# Shaping a nanobody against a VOC domain protein

The target is a VOC domain-containing protein, possibly one domain of a longer chain. Its site combines strand residues, including a tryptophan, with neighbouring loops. All structures and outcomes here are computed, and experiments might show otherwise.

Target sequence: MPVTGPDFVSLQVRDLDAAQAFYEQYLGLVRSQAGPPHAVVFETKPIAFALRDVVPGTDLASVAQPGIGAAIWLHGTGVQAIHDALVADGHTIVSAPVDGPFGRTFTFADPDGYHVTLHDRA

Starting nanobody: QVQLQESGGGLVQPGGSLTLSCAASGYIDSDSPDGWFRQAPGKENEGVAAIMISIGYTTYADSVKGRFTISRDNAKDTVYLRMNSLKPEDTAIYYCASQVENPRTGEFTLYWGQGTQVTVSS

The predicted pose of the binder on its target:
């Protein structure tokens, strides 16, 4: 099979330092020590998840919901606690938590407006 | 609004097989996670298997991996649970569920079937 599947996901963000801090603080992601200066690569499984500076020619500032048409689902533990911390600090919850087929599931909007769904069933 | 109807439950001997069906009606959006849950006497409701309908991605509780298979027949809007190598501890009321996203608000609503009894005993 020549193509083995998705290998990494990279999000363009308006403020790399702010976005890095958000994902580290609320989702507990750990930055890889090796990486280019215009990106933050997190040590995630099964594939790498990364943030990067906006590419010249991309008008991210005019986009209310970047990544529309793609579903970003991240697996983790402590999903309710993450939700509660986001609410306490005034961040946007797109869908409140439910106990669905993929476990406790909710969707938030990150600082750039990406919709990210967390769930706790592996 | 979504209505779910389970069928296929019954009495089976240990080591036997059963296939449950969950027929959906009133379903408008096919991008919903679906799943099977079970409740044994005196126990909490337990997620058994889940499928992301749109892409066919599946996951299972550890207690049923290798024995149970969730699948979907898109032509019939029906989700199945094929249960092999049944054990007395699989005895429970089995419920199908659908986590439907409201496309206008992003809110999830969890719809449930009425349940079908599976009894595994000699």
């Amino acid at each position: 099979m020549p193509v083995t599947g998705p290998d990494f996901v990279s999000l363009q963000v308006r403020d790399l330092d702010a976005a890095q801090a958000f994902y580290e603080q609320y989702l507990g992601l750990v930055r890889s020590q090796a990486g280019p200066p215009h990106a933050v690569v997190f040590e995630t499984k099964p594939i790498a998840f990364a943030l990067r500076d906006v590419v010249p020619g991309t008008d991210l500032a005019s986009v209310a919901q970047p990544g529309i048409g793609a579903a970003i689902w991240l697996h983790g533990t402590g999903v309710q606690a993450i939700h509660d911390a986001l609410v306490a600090d005034g961040h946007t919850i797109v869908s409140a938590p439910v106990d669905g087929p993929f476990g406790r599931t909710f969707t938030f909007a990150d600082p750039d407006g990406y919709h990210v769904t967390l769930h706790d069933r592996a | 609004q979504v209505q779910l109807q389970e069928s296929g439950g019954g009495l089976v001997q240990p080591g036997g097989s059963l296939t449950l069906s969950c027929a959906a009606s009133g379903y408008i959006d096919s991008d919903s996670p679906d799943g099977w849950f079970r409740q044994a006497p005196g126990k909490e409701n337990e997620g058994v298997a889940a499928i992301m309908i749109s892409i066919g991605y599946t996951t299972y509780a550890d207690s049923v991996k290798g024995r149970f298979t969730i699948s979907r027949d898109n032509a019939k809007d029906t989700v199945y649970l094929r249960m092999n190598s049944l054990k007395p501890e699989d005895t429970a009321i089995y419920y199908c569920a659908s986590q439907v996203e409201n496309p206008r608000t992003g809110e999830f609503t969890l719809y449930w079937g009425q349940g079908t009894q599976v009894t595994v005993s000699s």

Numbering is sequential along each chain rather than by an antibody scheme. Initially, the binder's CDR1 and CDR2 gather around target Trp73, Pro101 and Phe102, while CDR3 lies along target Ser95 to Pro101. Every edit is in the binder, and each mutant is compared with the parent sequence, the best design so far.

## The CDRs along the target loop

The first mutant combines P33A and E107Q. Binder Pro33 rests on target Trp73, Pro101 and Phe102, while Glu107 grazes target Val94 and Ser95. Predicted affinity rises, and both edits are kept. Ala33 gives up the tryptophan, Gln107 still only grazes, and binder Phe108 reaches target Thr105. A more flexible CDR1 or the loss of a charge could be responsible.

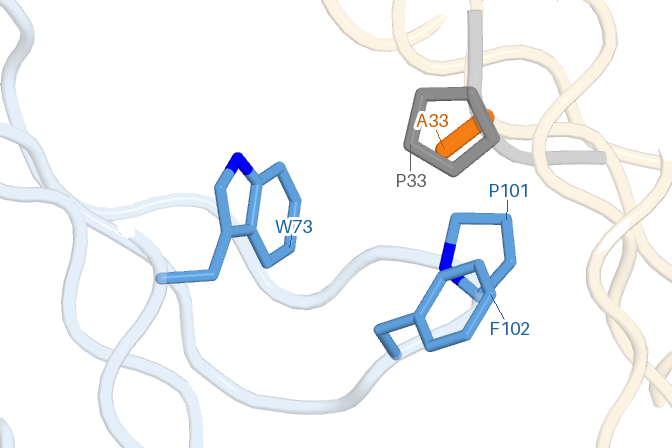
P33A beside target Trp73, Pro101 and Phe102, with the old side chain gray, the new one orange and target residues blue. Throughout, dashed lines are the polar contacts of just the one model drawn; the discussion ignores those that don't recur across predictions.

I53V changes a residue with no steady target contact, and L110V one that brushes target Val98, Asp99 and Gly100. Once they are introduced, the nanobody is predicted to bind more tightly, and both join the parent sequence. Val53 stays clear, but Val110 settles against target Val98, suggesting that a compact hydrophobic group fits there.

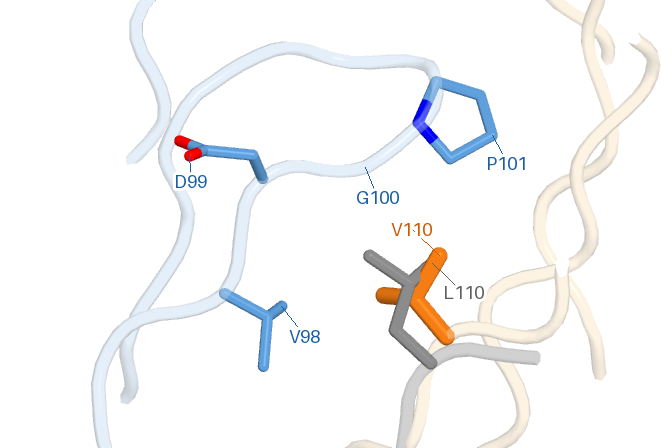
L110V beside target Val98, Asp99, Gly100 and Pro101.

Q99L and F108M alter two residues touching target Val98. Phe108 also meets target Ser95, Thr105 and Thr117. According to the prediction, this mutant binds worse than the parent sequence. Leu99 makes only glancing contacts and Met108 holds only Ser95, so neither seems shaped to cover the valine.

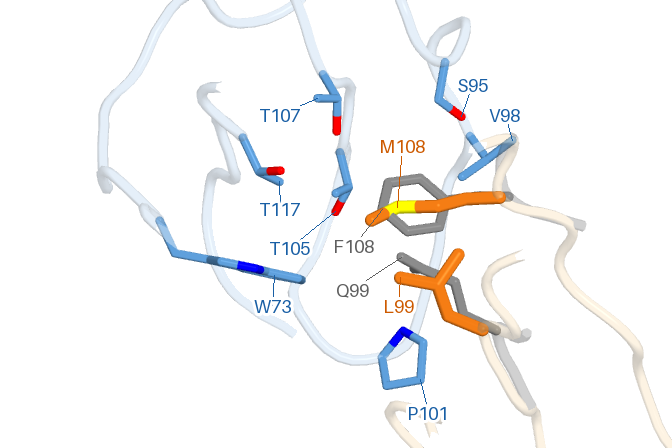
F108M and Q99L near target Ser95, Val98, Pro101 and Thr105.

A50P replaces an alanine against target Pro101 and Phe102, and V110A shortens the valine against target Val98. With these edits, the modelled binder engages less readily. Pro50 adds target Arg121, but binder Thr59 leaves Phe102 and Ala110 scarcely reaches Val98. Lost hydrophobic packing may outweigh the additions.

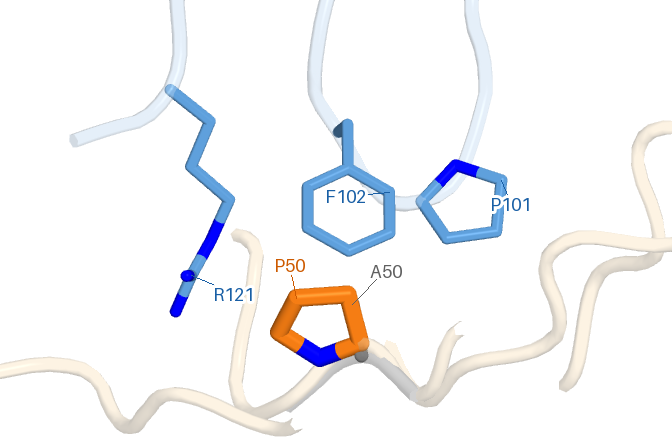
A50P beside target Pro101, Phe102 and Arg121.

## Around target Pro101 and Val94

A33Y and G35S enlarge two CDR1 residues: Ala33 contacts target Phe102, and Gly35 skims target Pro101. Affinity will probably fall sharply, and no reliable pose emerges. Crowding around the target loop is plausible, though either edit could cause it.

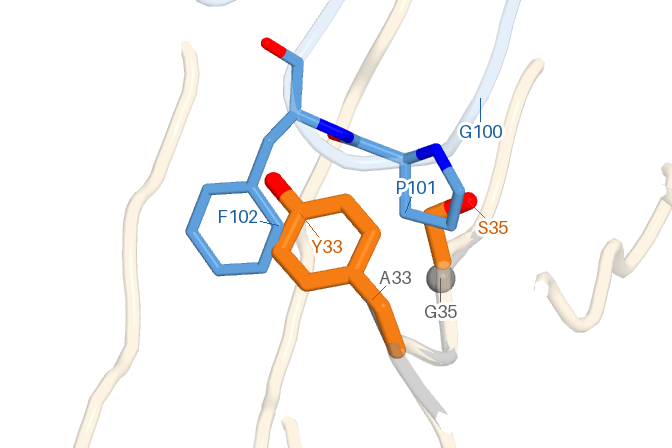
A33Y and G35S laid onto the parent's pose, near target Gly100, Pro101 and Phe102.

A97T alters an alanine just touching target Pro101, and G106K a glycine just touching target Val94 and Ser95. The predicted outcome is essentially no change, so the parent sequence stays. Thr97 packs against Pro101, while Lys106 lies on Val94 and forms a backbone hydrogen bond with Ser95. Binder Phe108 loses target Thr117, perhaps offsetting these gains.

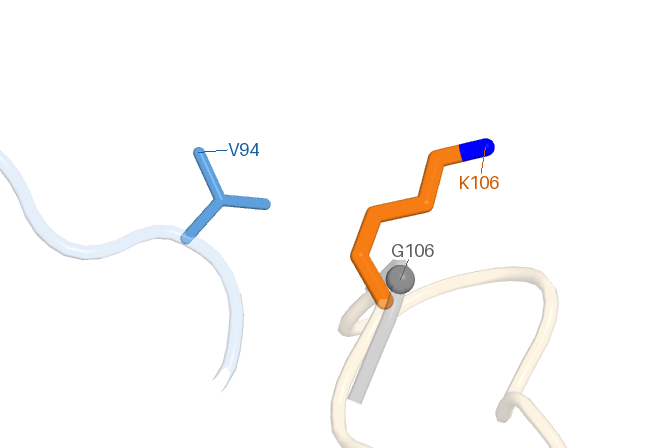
G106K beside target Val94.

G35E and T59R put charges in place of the glycine near target Pro101 and the threonine against target Phe102. Predicted affinity drops steeply, with no trustworthy pose. Long, charged side chains probably fit poorly around these nonpolar rings.

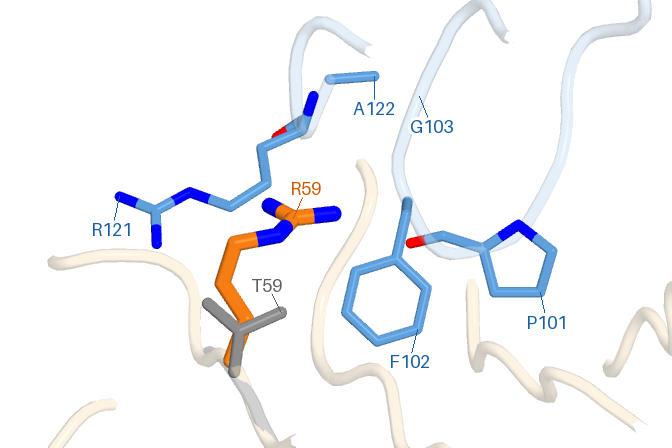
T59R laid onto the parent's pose, near target Pro101, Phe102 and Arg121.

A50K replaces the alanine against target Pro101 and Phe102, while T105D replaces a binder threonine grazing target Val94. With both in place, the nanobody is expected to be a much weaker binder, and its placement is uncertain. Lysine may be too large and too costly to bury at position 50, although the aspartate could also contribute.

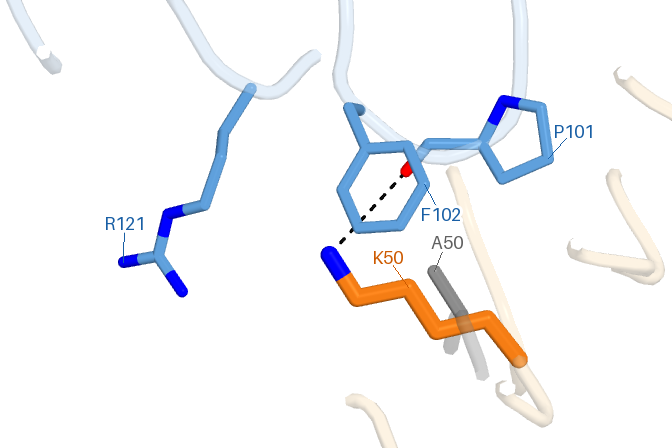
A50K near target Pro101, Phe102 and Arg121.

E101Q neutralizes a glutamate without steady target contact, and G106L replaces the glycine near target Val94 and Ser95. The prediction has this mutant binding better than the parent sequence, and both edits carry forward. Leu106 packs against Val94 and makes the backbone hydrogen bond to Ser95 that binder Phe108 gives up. Binder Gln101 brushes Ser95, and Gln107 gains a hydrogen bond to the backbone of target Ala96. Leucine may suit the valine better than lysine does, but the accompanying edits differ.

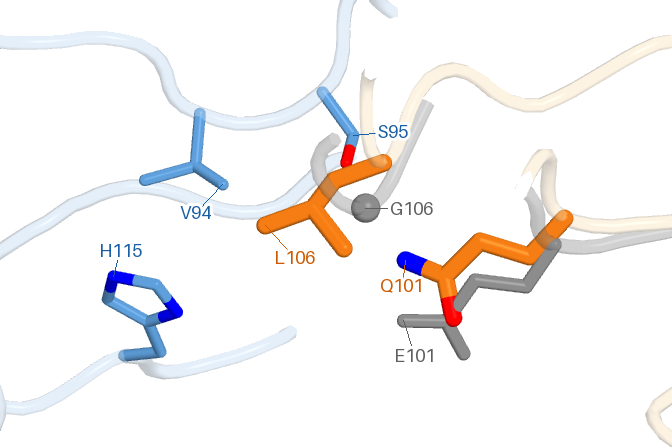
G106L and E101Q near target Val94, Ser95 and His115.

D34Y and T105P change binder residues lightly touching target Pro101 and Val94, respectively. So edited, the binder is modelled to engage far less readily. Tyr34 gains no firmer hold, Pro105 loses contact, and binder Gln107 loses a hydrogen bond to the Val94 backbone. Despite some added packing elsewhere, proline may bend CDR3 unfavorably.

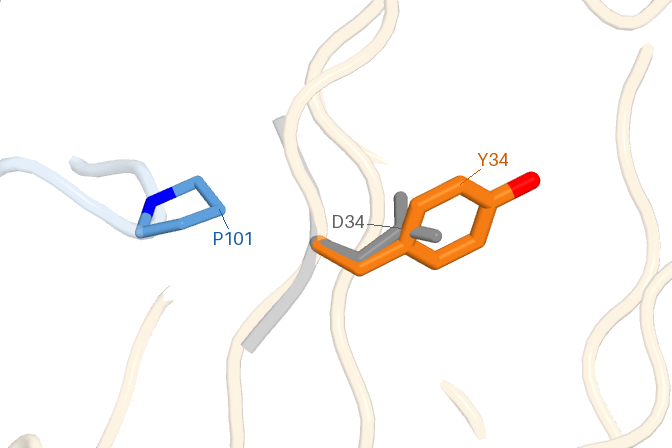
D34Y beside target Pro101.

## Target Trp73 and the CDR3 contacts

S32I and P103K replace two residues with no steady target contact. Affinity will probably increase, and both enter the parent sequence. Ile32 now lies against target Trp73, and binder Ala33 and Gln99 regain target Pro101. Covering the indole with a hydrophobic group is a likely benefit, though Lys103 could act indirectly without touching the target.

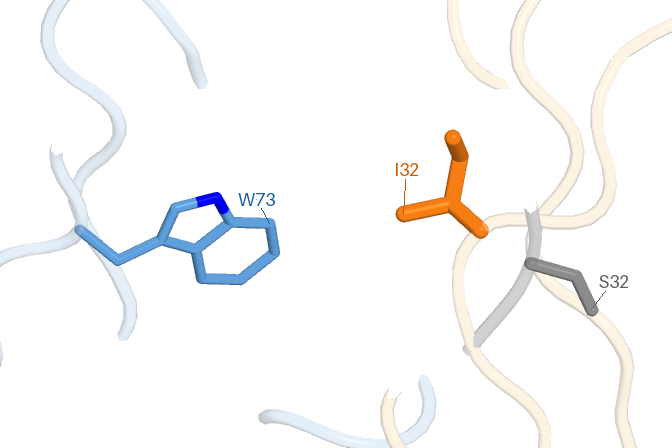
S32I beside target Trp73.

L106G and Q107E restore two starting residues. Leu106 covers target Val94, and Gln107 hydrogen-bonds to the backbones of target Val94 and Ala96. The computed result is a loss of binding. Gly106 retains the backbone bond to target Ser95, but the packing and both glutamine bonds disappear. An amide can donate hydrogen bonds to backbone carbonyls whereas a carboxylate cannot, which may explain part of the loss.

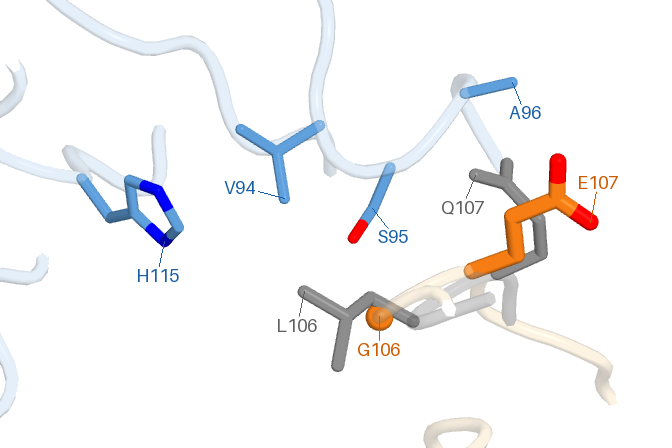
L106G and Q107E near target Val94, Ser95 and Ala96.

Y57G removes a ring resting on target Phe102, and Q107P removes the glutamine bonded to the target backbone. Predicted affinity falls greatly, and no dependable pose is found. The mutant probably weakens two separate anchors at once.

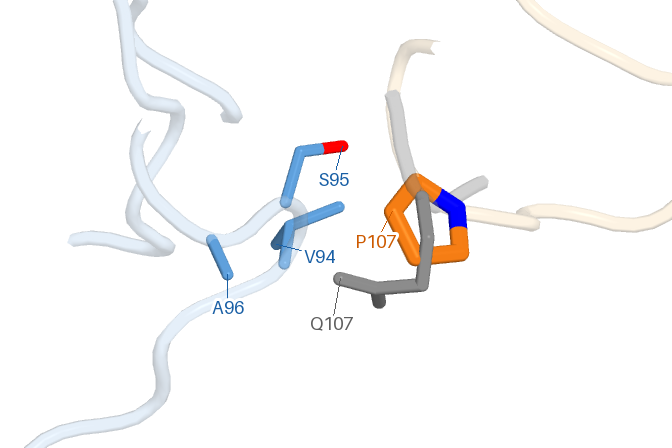
Q107P near target Val94, Ser95 and Ala96.

M52W enlarges the methionine against target Trp73 and Phe102, and F108Y adds a hydroxyl to the ring on target Ser95 and Val98. Once these are made, the nanobody is predicted to bind far more weakly. Yet Trp52 adds target Ala71, while Tyr108 adds target Thr105 and a hydrogen bond to target Thr107. The contacts do not explain the loss.

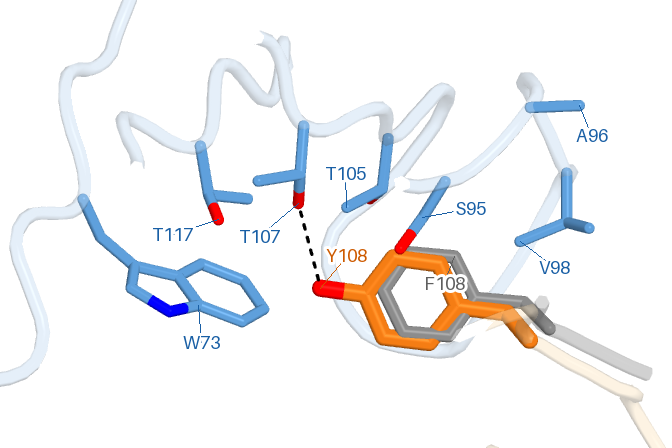
F108Y near target Ser95, Val98, Thr105 and Thr107.

L106G and F108M together replace the leucine on target Val94 and the phenylalanine on target Ser95 and Val98. According to the prediction, binding is much worse than for the parent sequence. Gly106 barely reaches the target, Met108 makes only a backbone hydrogen bond to Ser95, and binder Gln99 leaves Val98. CDR3 appears to lose much of its hydrophobic grip.

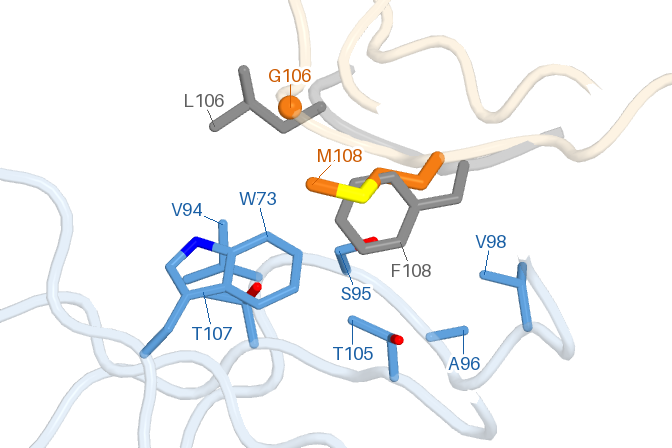
F108M and L106G near target Val94, Ser95 and Val98.

G35F puts a ring on the glycine beside target Pro101, and F108Y again alters the residue on target Ser95 and Val98. The binder is now expected to engage far less readily, with no credible pose. Every replacement of Gly35 shares this result, suggesting little room there, though none is tested alone and tyrosine may contribute here.

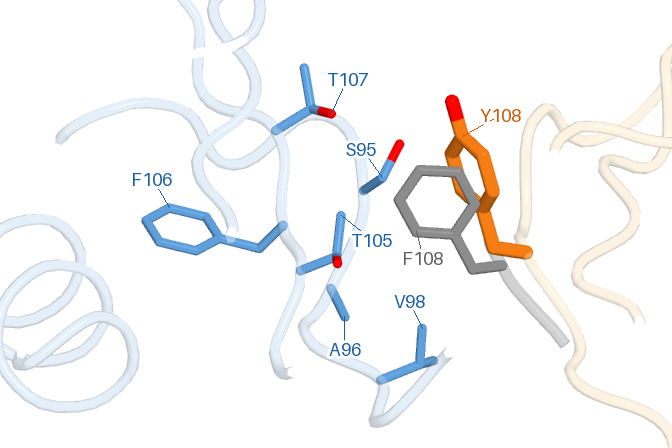
F108Y laid onto the parent's pose, near target Ser95, Val98 and Thr107.

## What the target asks of a binder

The best design carries S32I, P33A, I53V, E101Q, P103K, G106L, E107Q and L110V. It has a confidently modelled interface and is predicted to bind far better than the starting nanobody.

Final sequence: QVQLQESGGGLVQPGGSLTLSCAASGYIDSDIADGWFRQAPGKENEGVAAIMVSIGYTTYADSVKGRFTISRDNAKDTVYLRMNSLKPEDTAIYYCASQVQNKRTLQFTVYWGQGTQVTVSS

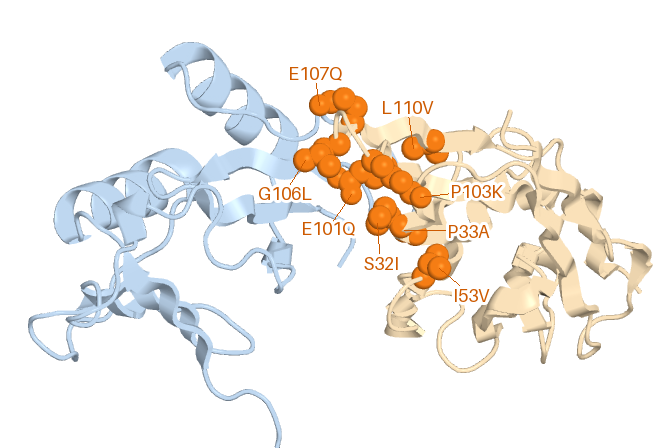
The final complex, with the target pale blue, the binder pale orange and side chains that differ from the start as orange spheres.

Because the edits come in pairs, individual preferences remain inferences. Around target Pro101 and Phe102, the predictions favor small binder residues, Ala33, Gly35 and Ala50, flanked by Met52, Tyr57 and Thr59. Target Trp73 suits the hydrophobic side chains of binder Ile32 and Met52. Backbone hydrogen bonds from binder Gly47 and Val48 to target Arg121 complete that side.

Along target Val94 to Val98, the predictions favor an aliphatic Leu106, a hydrogen-bonding amide at Gln107, a plain aromatic ring at Phe108 and a compact Val110, supported by binder Gln99. They disfavor bulk or charge crowded against target Pro101 and Phe102, proline at binder positions 105 and 107, and trimming the side chains that cover the two target valines.